Client: The target is the copper-binding plastocyanin-like protein from Haloferax mediterranei: MLTRRQALVRGVTASLFSSIAGCTATSRTPKQRTVRMTDDLRFEPETLRVSTDTTVVWENPTSASHTVTAIMERIPENATYFASGDFDSEREARNHSNKGLIRPDETYTHRFRESGTYDYVCLPHEQSRMAGTIVVDAGETK

The starting nanobody, numbered sequentially along its chain: QVQLQESGGGLVQAGGSLRLSCAASGSISNAIFVGWYRQAPGKQREFVAISDDGGAAYAGSVKGRFTISRDNAKNTVYLQMNSLEPEDTAVYYCNVYLGGQFYWGQGTQVTVSA

The predicted pose of the binder on its target:
């Protein structure tokens, strides 16, 4: 014969505070950030700062095809190489770059686990200086 | 090494057409990308068109008016330019992506008079 408020009302201030936090409960997705490719052949933002374990999504809303191709000498030594087309090396990405194309309205994603600086280019538009940088900072759990 | 030579530029009135050619000194059948860029007086070189085996893409200012193509048997890249406007006046450069790097032509002048 306990009322609905028996337990919650007795701890009411903490429960109401928790309910307020619960009412604002937006499902926390894993950290995700977006880089957009642009009609003027840029990555926007050109430099993106994220924490470790952030997933970056590259979106191509343009009418051109692009790539995201990491420069091997310009990523941390212990990092996993990344390129659209899921190549294991810069050499393979460059030699088969048609298989790495992110076509209009497509995306490419990569999860950054290691802190450091990661430079990358768009191969078809490299000569137009279409390049970007991801800066991965150590997470808050240090 | 491949060398590229553009031709077909010249003076044309607004609304006219030109076809640019880019002849390669060797085979381009393995070129992953072929493309055209242009540089107007006092401006930086800008993207015009690119083609791969999946299709072609164009700068917004030329889309619907320009068409890139290539003929691998002739080792030649083309740019068909229709409905030309004075703002299309520039030096046009072709390039190809072959063996992991880009090769550039010397450029051909296109002048569109009002």
């Amino acid at each position: 014969m306990l009322t609905r408020r028996q337990a919650l009302v007795r701890g009411v201030t903490a429960s109401l505070f928790s309910s307020i936090a619960g009412c604002t409960a937006t499902s926390r997705t894993p950290k995700q950030r977006t880089v957009r490719m642009t009609d003027d052949l840029r990555f926007e933002p050109e430099t993106l700062r994220v924490s470790t374990d952030t997933t970056v999504v590259w979106e191509n809303p343009t009418s051109a095809s692009h790539t995201v191709t990491a420069i091997m000498e310009r990523i941390p030594e212990n990092a996993t190489y990344f390129a659209s087309g899921d190549f294991d090396s810069e050499r393979e990405a460059r030699n088969h770059s048609n298989k790495g194309l992110i076509r209009p309205d497509e995306t490419y994603t990569h999860r950054f686990r290691e802190s450091g600086t990661y430079d990358y280019v768009c191969l078809p538009h490299e000569q137009s200086r279409m390049a970007g940088t991801i800066v991965v900072d150590a997470g808050e759990t240090k | 090494q491949v060398q590229l030579q553009e031709s077909g530029g010249g003076l044309v009135q607004a609304g006219g057409s030109l076809r640019l050619s880019c002849a390669a000194s060797g085979s381009i059948s393995n070129a992953i990308f072929v493309g055209w860029y242009r540089q107007a007086p006092g401006k930086q070189r800008e993207f015009v068109a690119i083609s791969d085996d999946g299709g072609a893409a164009y700068a917004g200012s030329v889309k619907g008016r320009f068409t890139i193509s290539r003929d691998n048997a002739k080792n030649t890249v083309y740019l068909q330019m229709n409905s030309l406007e004075p703002e299309d006046t520039a030096v046009y450069y072709c390039n190809v992506y072959l063996g992991g790097q880009f090769y550039w032509g010397q450029g051909t002048q296109v002048t569109v008079s009002a």

Consultant: Every structure and binding change here is computed, not measured.

Client: What does F33N/F102G do?

Consultant: It is predicted to bind worse. The nanobody's Phe33, in CDR1, lies against target Ser97, Leu101 and Pro124, and its Phe102, in CDR3, against target Leu123, Pro124 and Gln127. The mutant cannot be placed reliably, probably because neither asparagine nor glycine can cover this largely nonpolar patch.

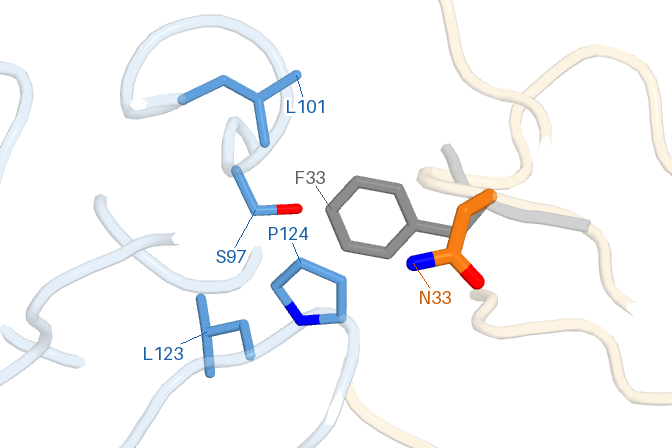
F33N overlaid on the earlier pose, with the old side chain gray, the new one orange and target Ser97, Leu101, Leu123 and Pro124 blue. Only one of the repeated predictions is pictured each time, with dashes for its possible hydrogen bonds; some don't hold up in repeat predictions, and the text doesn't count them.

Client: And I32N/Y97D?

Consultant: Predicted affinity is far lower, with no dependable pose. The nanobody's Ile32, in CDR1, rests on target Ser97 and Asn98, while its CDR3 Tyr97 hydrogen-bonds to the backbone of target Arg94. Both swaps replace hydrophobic bulk with groups that are costly to bury, which may explain the loss.

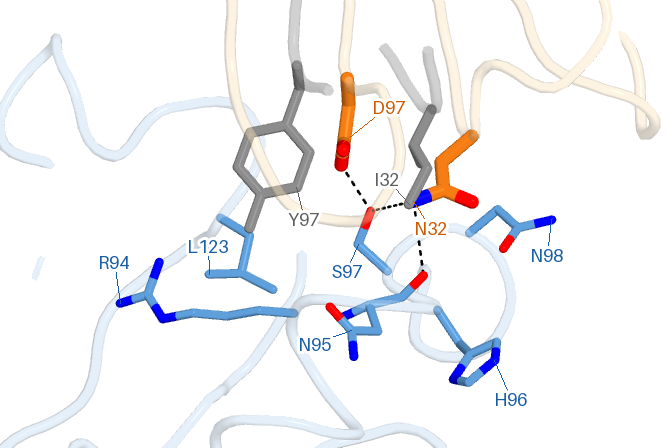
I32N/Y97D beside target Arg94, Ser97 and Asn98.

Client: How about A57V/F102L?

Consultant: This mutant is predicted to bind much worse, and its placement is uncertain. Valine enlarges the nanobody's CDR2 Ala57, which touches target Ala64. Leucine keeps position 102 hydrophobic but loses the flat ring against target Pro124, so shape may matter there.

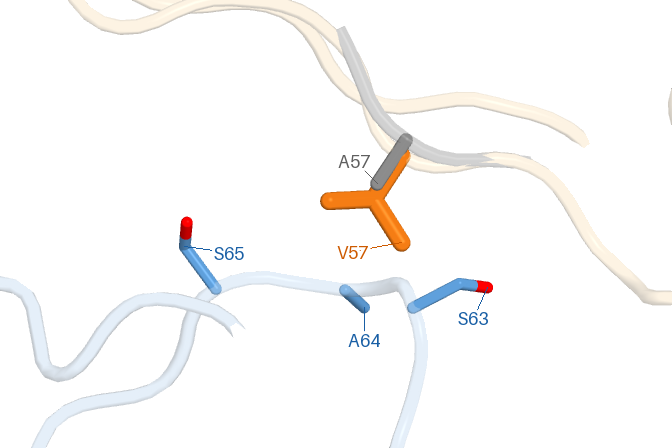
A57V overlaid on the earlier pose near target Ser63, Ala64 and Ser65.

Client: What happens with F33H/D52L?

Consultant: Predicted affinity falls, and no clear pose emerges. Histidine makes the nanobody's ring at 33 smaller and more polar. Its Asp52, in CDR2, touches target Leu101 and forms a salt bridge with target Arg103, which leucine cannot do. Either change could be responsible.

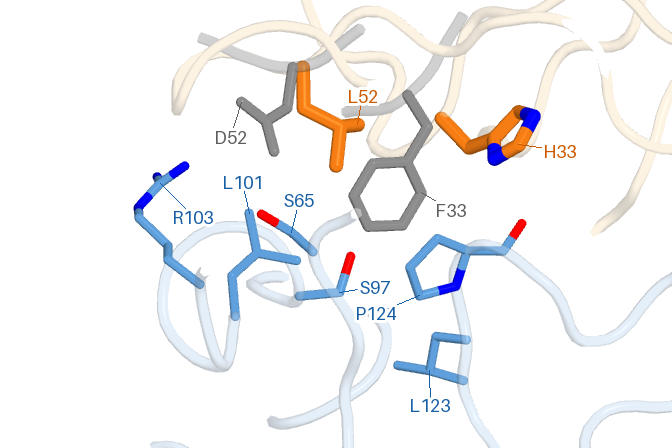
F33H/D52L overlaid on the earlier pose near target Leu101, Arg103 and Pro124.

Client: And I32H/Y97H?

Consultant: It is predicted to bind far worse. The new contacts are unclear, but histidine is more polar than the isoleucine against target Ser97 and Asn98, and shorter than the tyrosine reaching target Arg94. The original nanobody is still the incumbent.

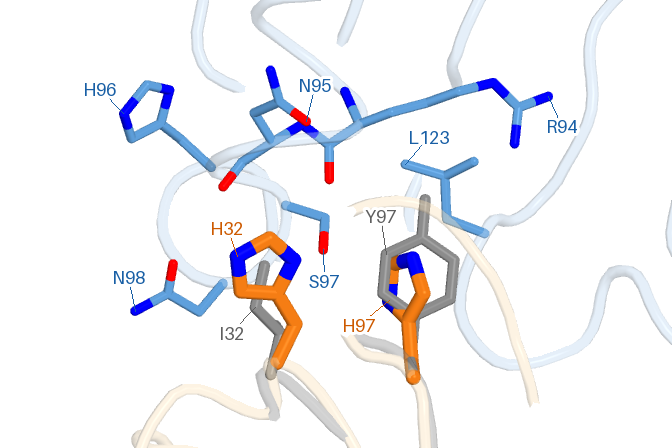
I32H/Y97H overlaid on the earlier pose near target Arg94, Ser97 and Asn98.

Client: What about G99N/F102M?

Consultant: Predicted affinity drops sharply, without a trustworthy pose. The nanobody's Gly99 only grazes target Asn95, though its flexibility might help shape CDR3. Methionine at 102 puts a flexible chain where a rigid ring met target Leu123 and Pro124.

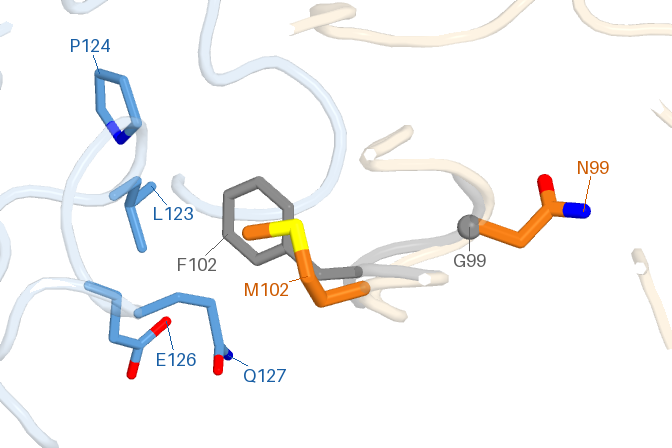
G99N/F102M overlaid on the earlier pose near target Leu123, Pro124 and Gln127.

Client: How does A57I/Y97I fare?

Consultant: It is predicted to bind better and becomes the incumbent. The nanobody's Ile57 reaches beyond target Ala64 to Asp39 and Leu41, while its Ile97 gives up the bond to target Arg94 and sits on target Pro124. The pose shifts: nanobody Asp52 trades its salt bridge for a hydrogen bond to the target's Ser65 backbone, and nanobody Phe33 and Tyr37 gain contact with target Ser65 and Gln127, respectively. Broader nonpolar contact plausibly helps, but neither swap can take sole credit.

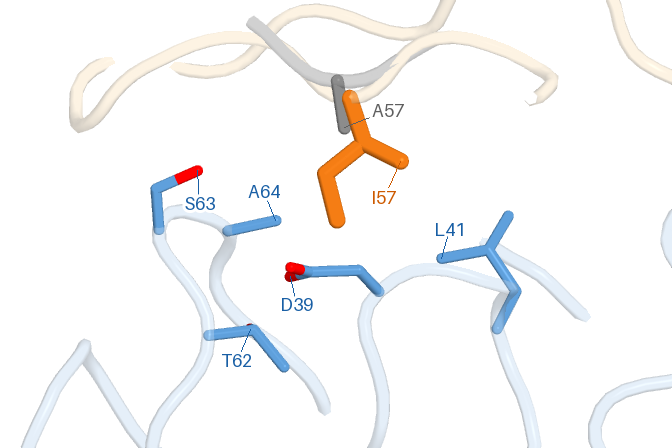
A57I, with the old binder overlaid on the new pose, near target Asp39, Leu41 and Ala64.

Client: From there, what does I97Y/F102Q do?

Consultant: Predicted affinity is lower. The nanobody's Tyr97 keeps the contact with target Pro124 and adds a hydrogen bond to target Ser97. Its Gln102 bonds to the target's Pro124 backbone, but Phe102's packing on target Gln127 is gone. Elsewhere, nanobody Arg45 bonds to that glutamine as Tyr37 leaves it, and Ile57 trades target Asp39 for Ser63. The added hydrogen bonds apparently do not repay the lost packing.

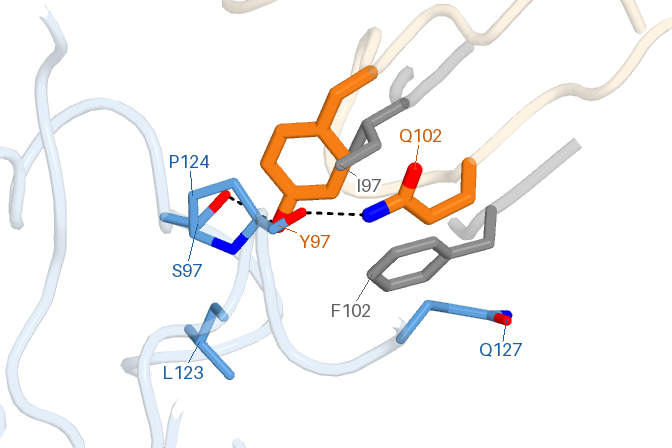
I97Y/F102Q beside target Ser97, Leu123, Pro124 and Gln127.

Client: And I50H/D52F?

Consultant: That mutant is predicted to bind much worse, with no settled pose. The incumbent's CDR2 uses Ile50 to contact target His125 and Asp52 to bond with the target's Ser65 backbone. The swaps put a polar ring at a packing position and a bulky nonpolar ring at a hydrogen-bonding one, both likely poor fits.

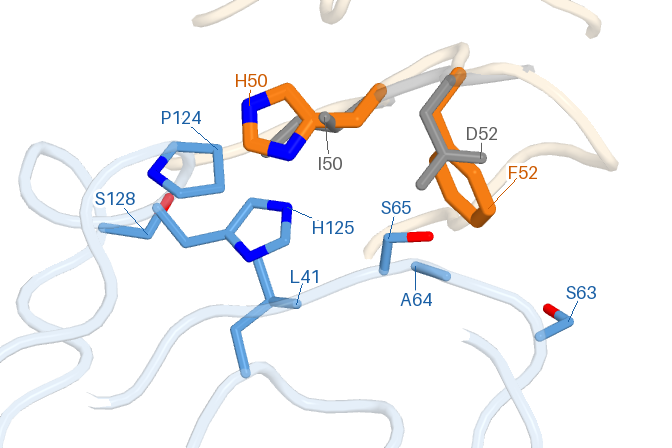
I50H/D52F overlaid on the earlier pose near target Ser65, Pro124 and His125.

Client: What comes of A56S/I97W?

Consultant: Predicted affinity goes down. The nanobody's CDR2 position 56 just brushes target Ser63 with either side chain. Its Trp97 extends the contact from target Pro124 to Ser97 and Leu123, so the contacts do not explain the decline.

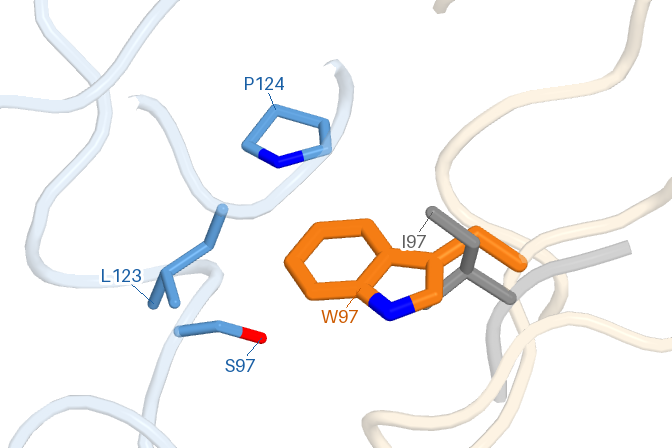
I97W beside target Ser97, Leu123 and Pro124.

Client: And G54A/F102H?

Consultant: This one is predicted to bind far better, and it takes over as the incumbent. In CDR2, the nanobody's Gly54 hardly met target Ser63, whereas Ala54 rests its methyl on target Pro104. Its His102 exchanges the phenylalanine's contact with target Gln127 for packing on Pro124 and a hydrogen bond to the Leu123 backbone. Nanobody Phe47 also gains target Asp40, and Ile50 gains target Leu41. A ring that both packs and bonds seems well suited to 102, though the gain belongs to the pair.

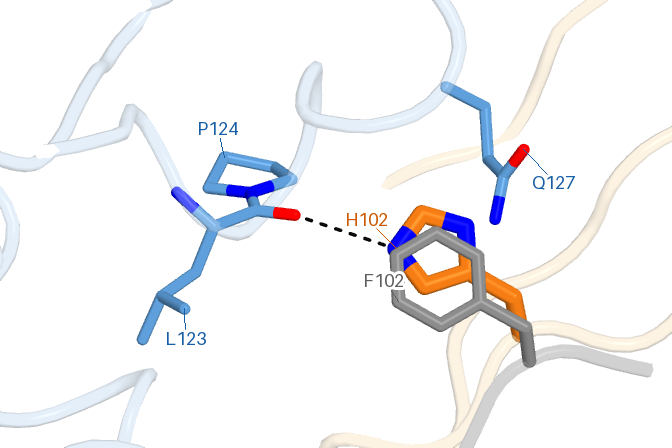
F102H beside target Leu123, Pro124 and Gln127.

Client: What about I32D/H102L on that background?

Consultant: Predicted affinity is much lower, and the pose is unresolved. The nanobody's Ile32 now lies against target Asn98 and Leu101, where aspartate would put a charge beside a hydrophobic side chain. Leucine at 102 has neither the ring nor the means to bond with target Leu123.

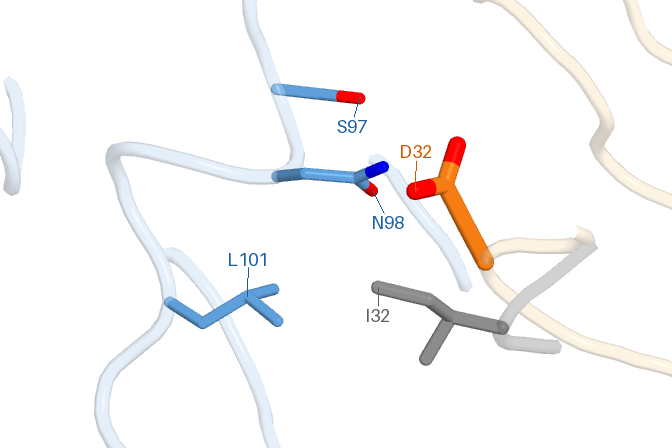
I32D overlaid on the earlier pose near target Ser97, Asn98 and Leu101.

Client: How does I50Y/D53E do?

Consultant: It is predicted to bind far worse. The nanobody's Tyr50 keeps target His125 and bonds to the target's Pro124 backbone, but loses Leu41. Its CDR2 Asp53 had a salt bridge with target Arg103, while the longer Glu53 finds no lasting partner. Nanobody Phe47 leaves target Asp40, and Ile57 again trades target Asp39 for Ser63. A new salt bridge from nanobody Lys63 to target Asp39 seemingly cannot compensate.

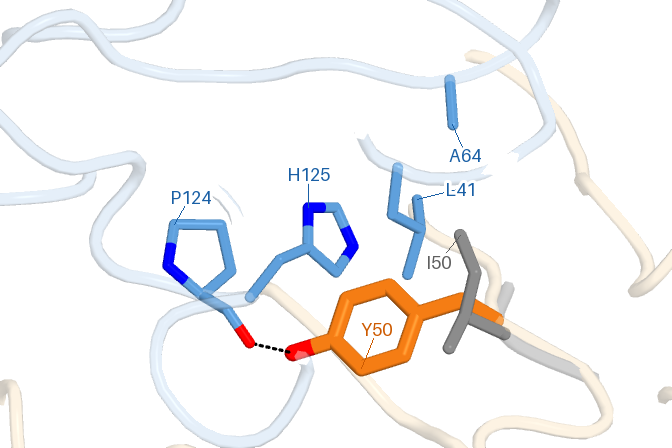
I50Y beside target Leu41, Pro124 and His125.

Client: And I32V/G55L?

Consultant: Predicted affinity falls steeply, leaving no reliable pose. Valine shortens the nanobody's reach toward target Asn98 and Leu101. Its Gly55, in CDR2, makes a backbone-to-backbone hydrogen bond with target Ser63. Leucine could crowd that close approach or disfavor the loop's shape, although the two swaps cannot be separated.

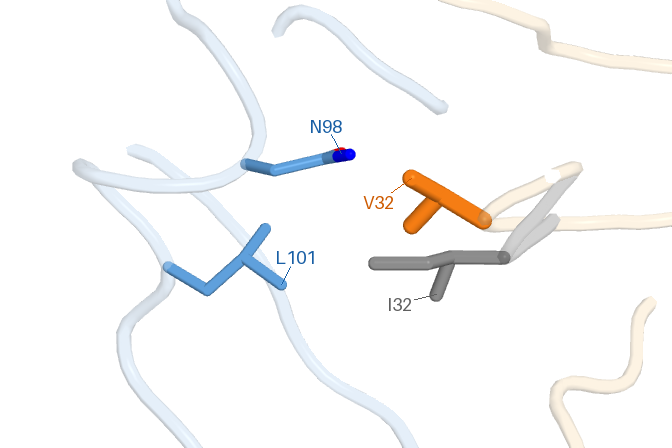
I32V overlaid on the earlier pose near target Asn98 and Leu101.

Client: What does I57V/Y58W change?

Consultant: Predicted affinity is about the same, so the incumbent stays. The nanobody's Val57 keeps target Leu41 but loses Asp39, Thr62 and Ala64, and its position 58 skims target Asp39 with either ring. Nanobody Ile50 also loses target Leu41, and Asp52 loses target Ala64 and a hydrogen bond to Ser65. The contacts do not show why these losses cost so little.

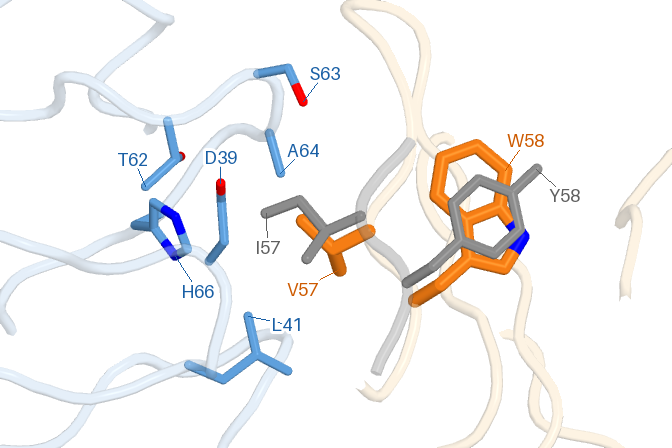
I57V/Y58W beside target Asp39, Leu41, Thr62 and Ala64.

Client: And A56R/I97Y?

Consultant: The mutant is predicted to bind better and replaces the incumbent. The nanobody's Arg56, like the alanine, scarcely touches target Ser63. Its Tyr97 spreads from target Pro124 onto Leu123 and Ser97, hydrogen-bonding to the serine. Nanobody Ile32 regains target Ser97, and Phe33 exchanges target Leu101 for Ala64 and His125. The contacts point toward tyrosine, but that same swap lowered predicted affinity alongside F102Q, so its partners seem to matter and Arg56 may contribute.

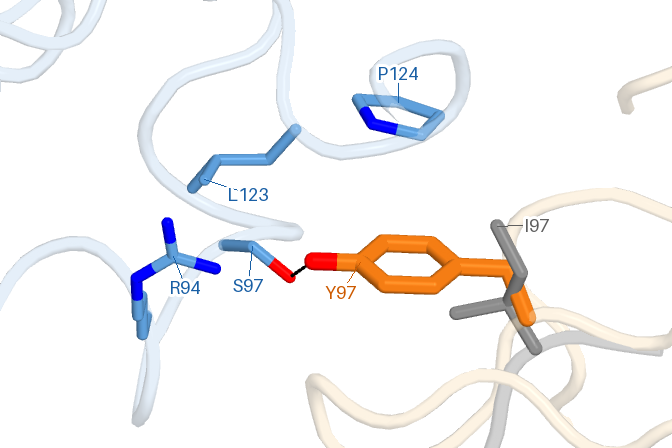
I97Y beside target Arg94, Ser97, Leu123 and Pro124.

Client: Which design is best overall?

Consultant: That last mutant, which has a confidently modelled interface and is predicted to bind far better than the start. It carries G54A/A56R/A57I/F102H, with the original Tyr97 restored: QVQLQESGGGLVQAGGSLRLSCAASGSISNAIFVGWYRQAPGKQREFVAISDDAGRIYAGSVKGRFTISRDNAKNTVYLQMNSLEPEDTAVYYCNVYLGGQHYWGQGTQVTVSA

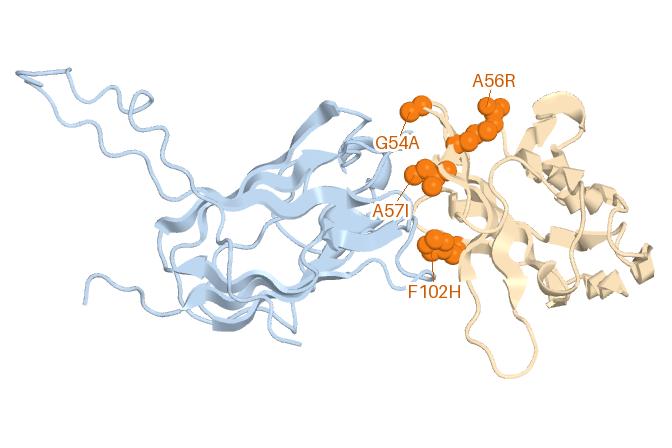
The final complex, with the target pale blue, the nanobody pale orange and side chains that differ from the start as orange spheres.

Client: So what does this target want from a binder?

Consultant: The predictions favor rings around the target's Leu123 to His125 stretch: nanobody Phe33 for packing, Tyr97 to pack and bond with target Ser97, and His102 to pack and bond with the target's Leu123 backbone. They favor branched hydrophobic residues on the flanks, with nanobody Ile32 against target Ser97, Asn98 and Leu101, and Ile50 and Ile57 against target Leu41, though valine can be tolerated at 57.

In CDR2, they favor short side chains: Asp52 for target Ser65, Asp53 for target Arg103, Ala54 for target Pro104 and Gly55 for the target's Ser63 backbone. The nanobody's framework adds Tyr37 bonding to target Ser128, Phe47 on target Asp40 and Leu41, and Trp104 on target Gln127.

They disfavor polar replacements at nanobody positions 32 and 33, rings at 50, added bulk at 52, 53 and 55, and losing the ring at 102. Because every swap comes paired with another, these preferences are inferences, and an extra contact or hydrogen bond does not by itself mean higher predicted affinity.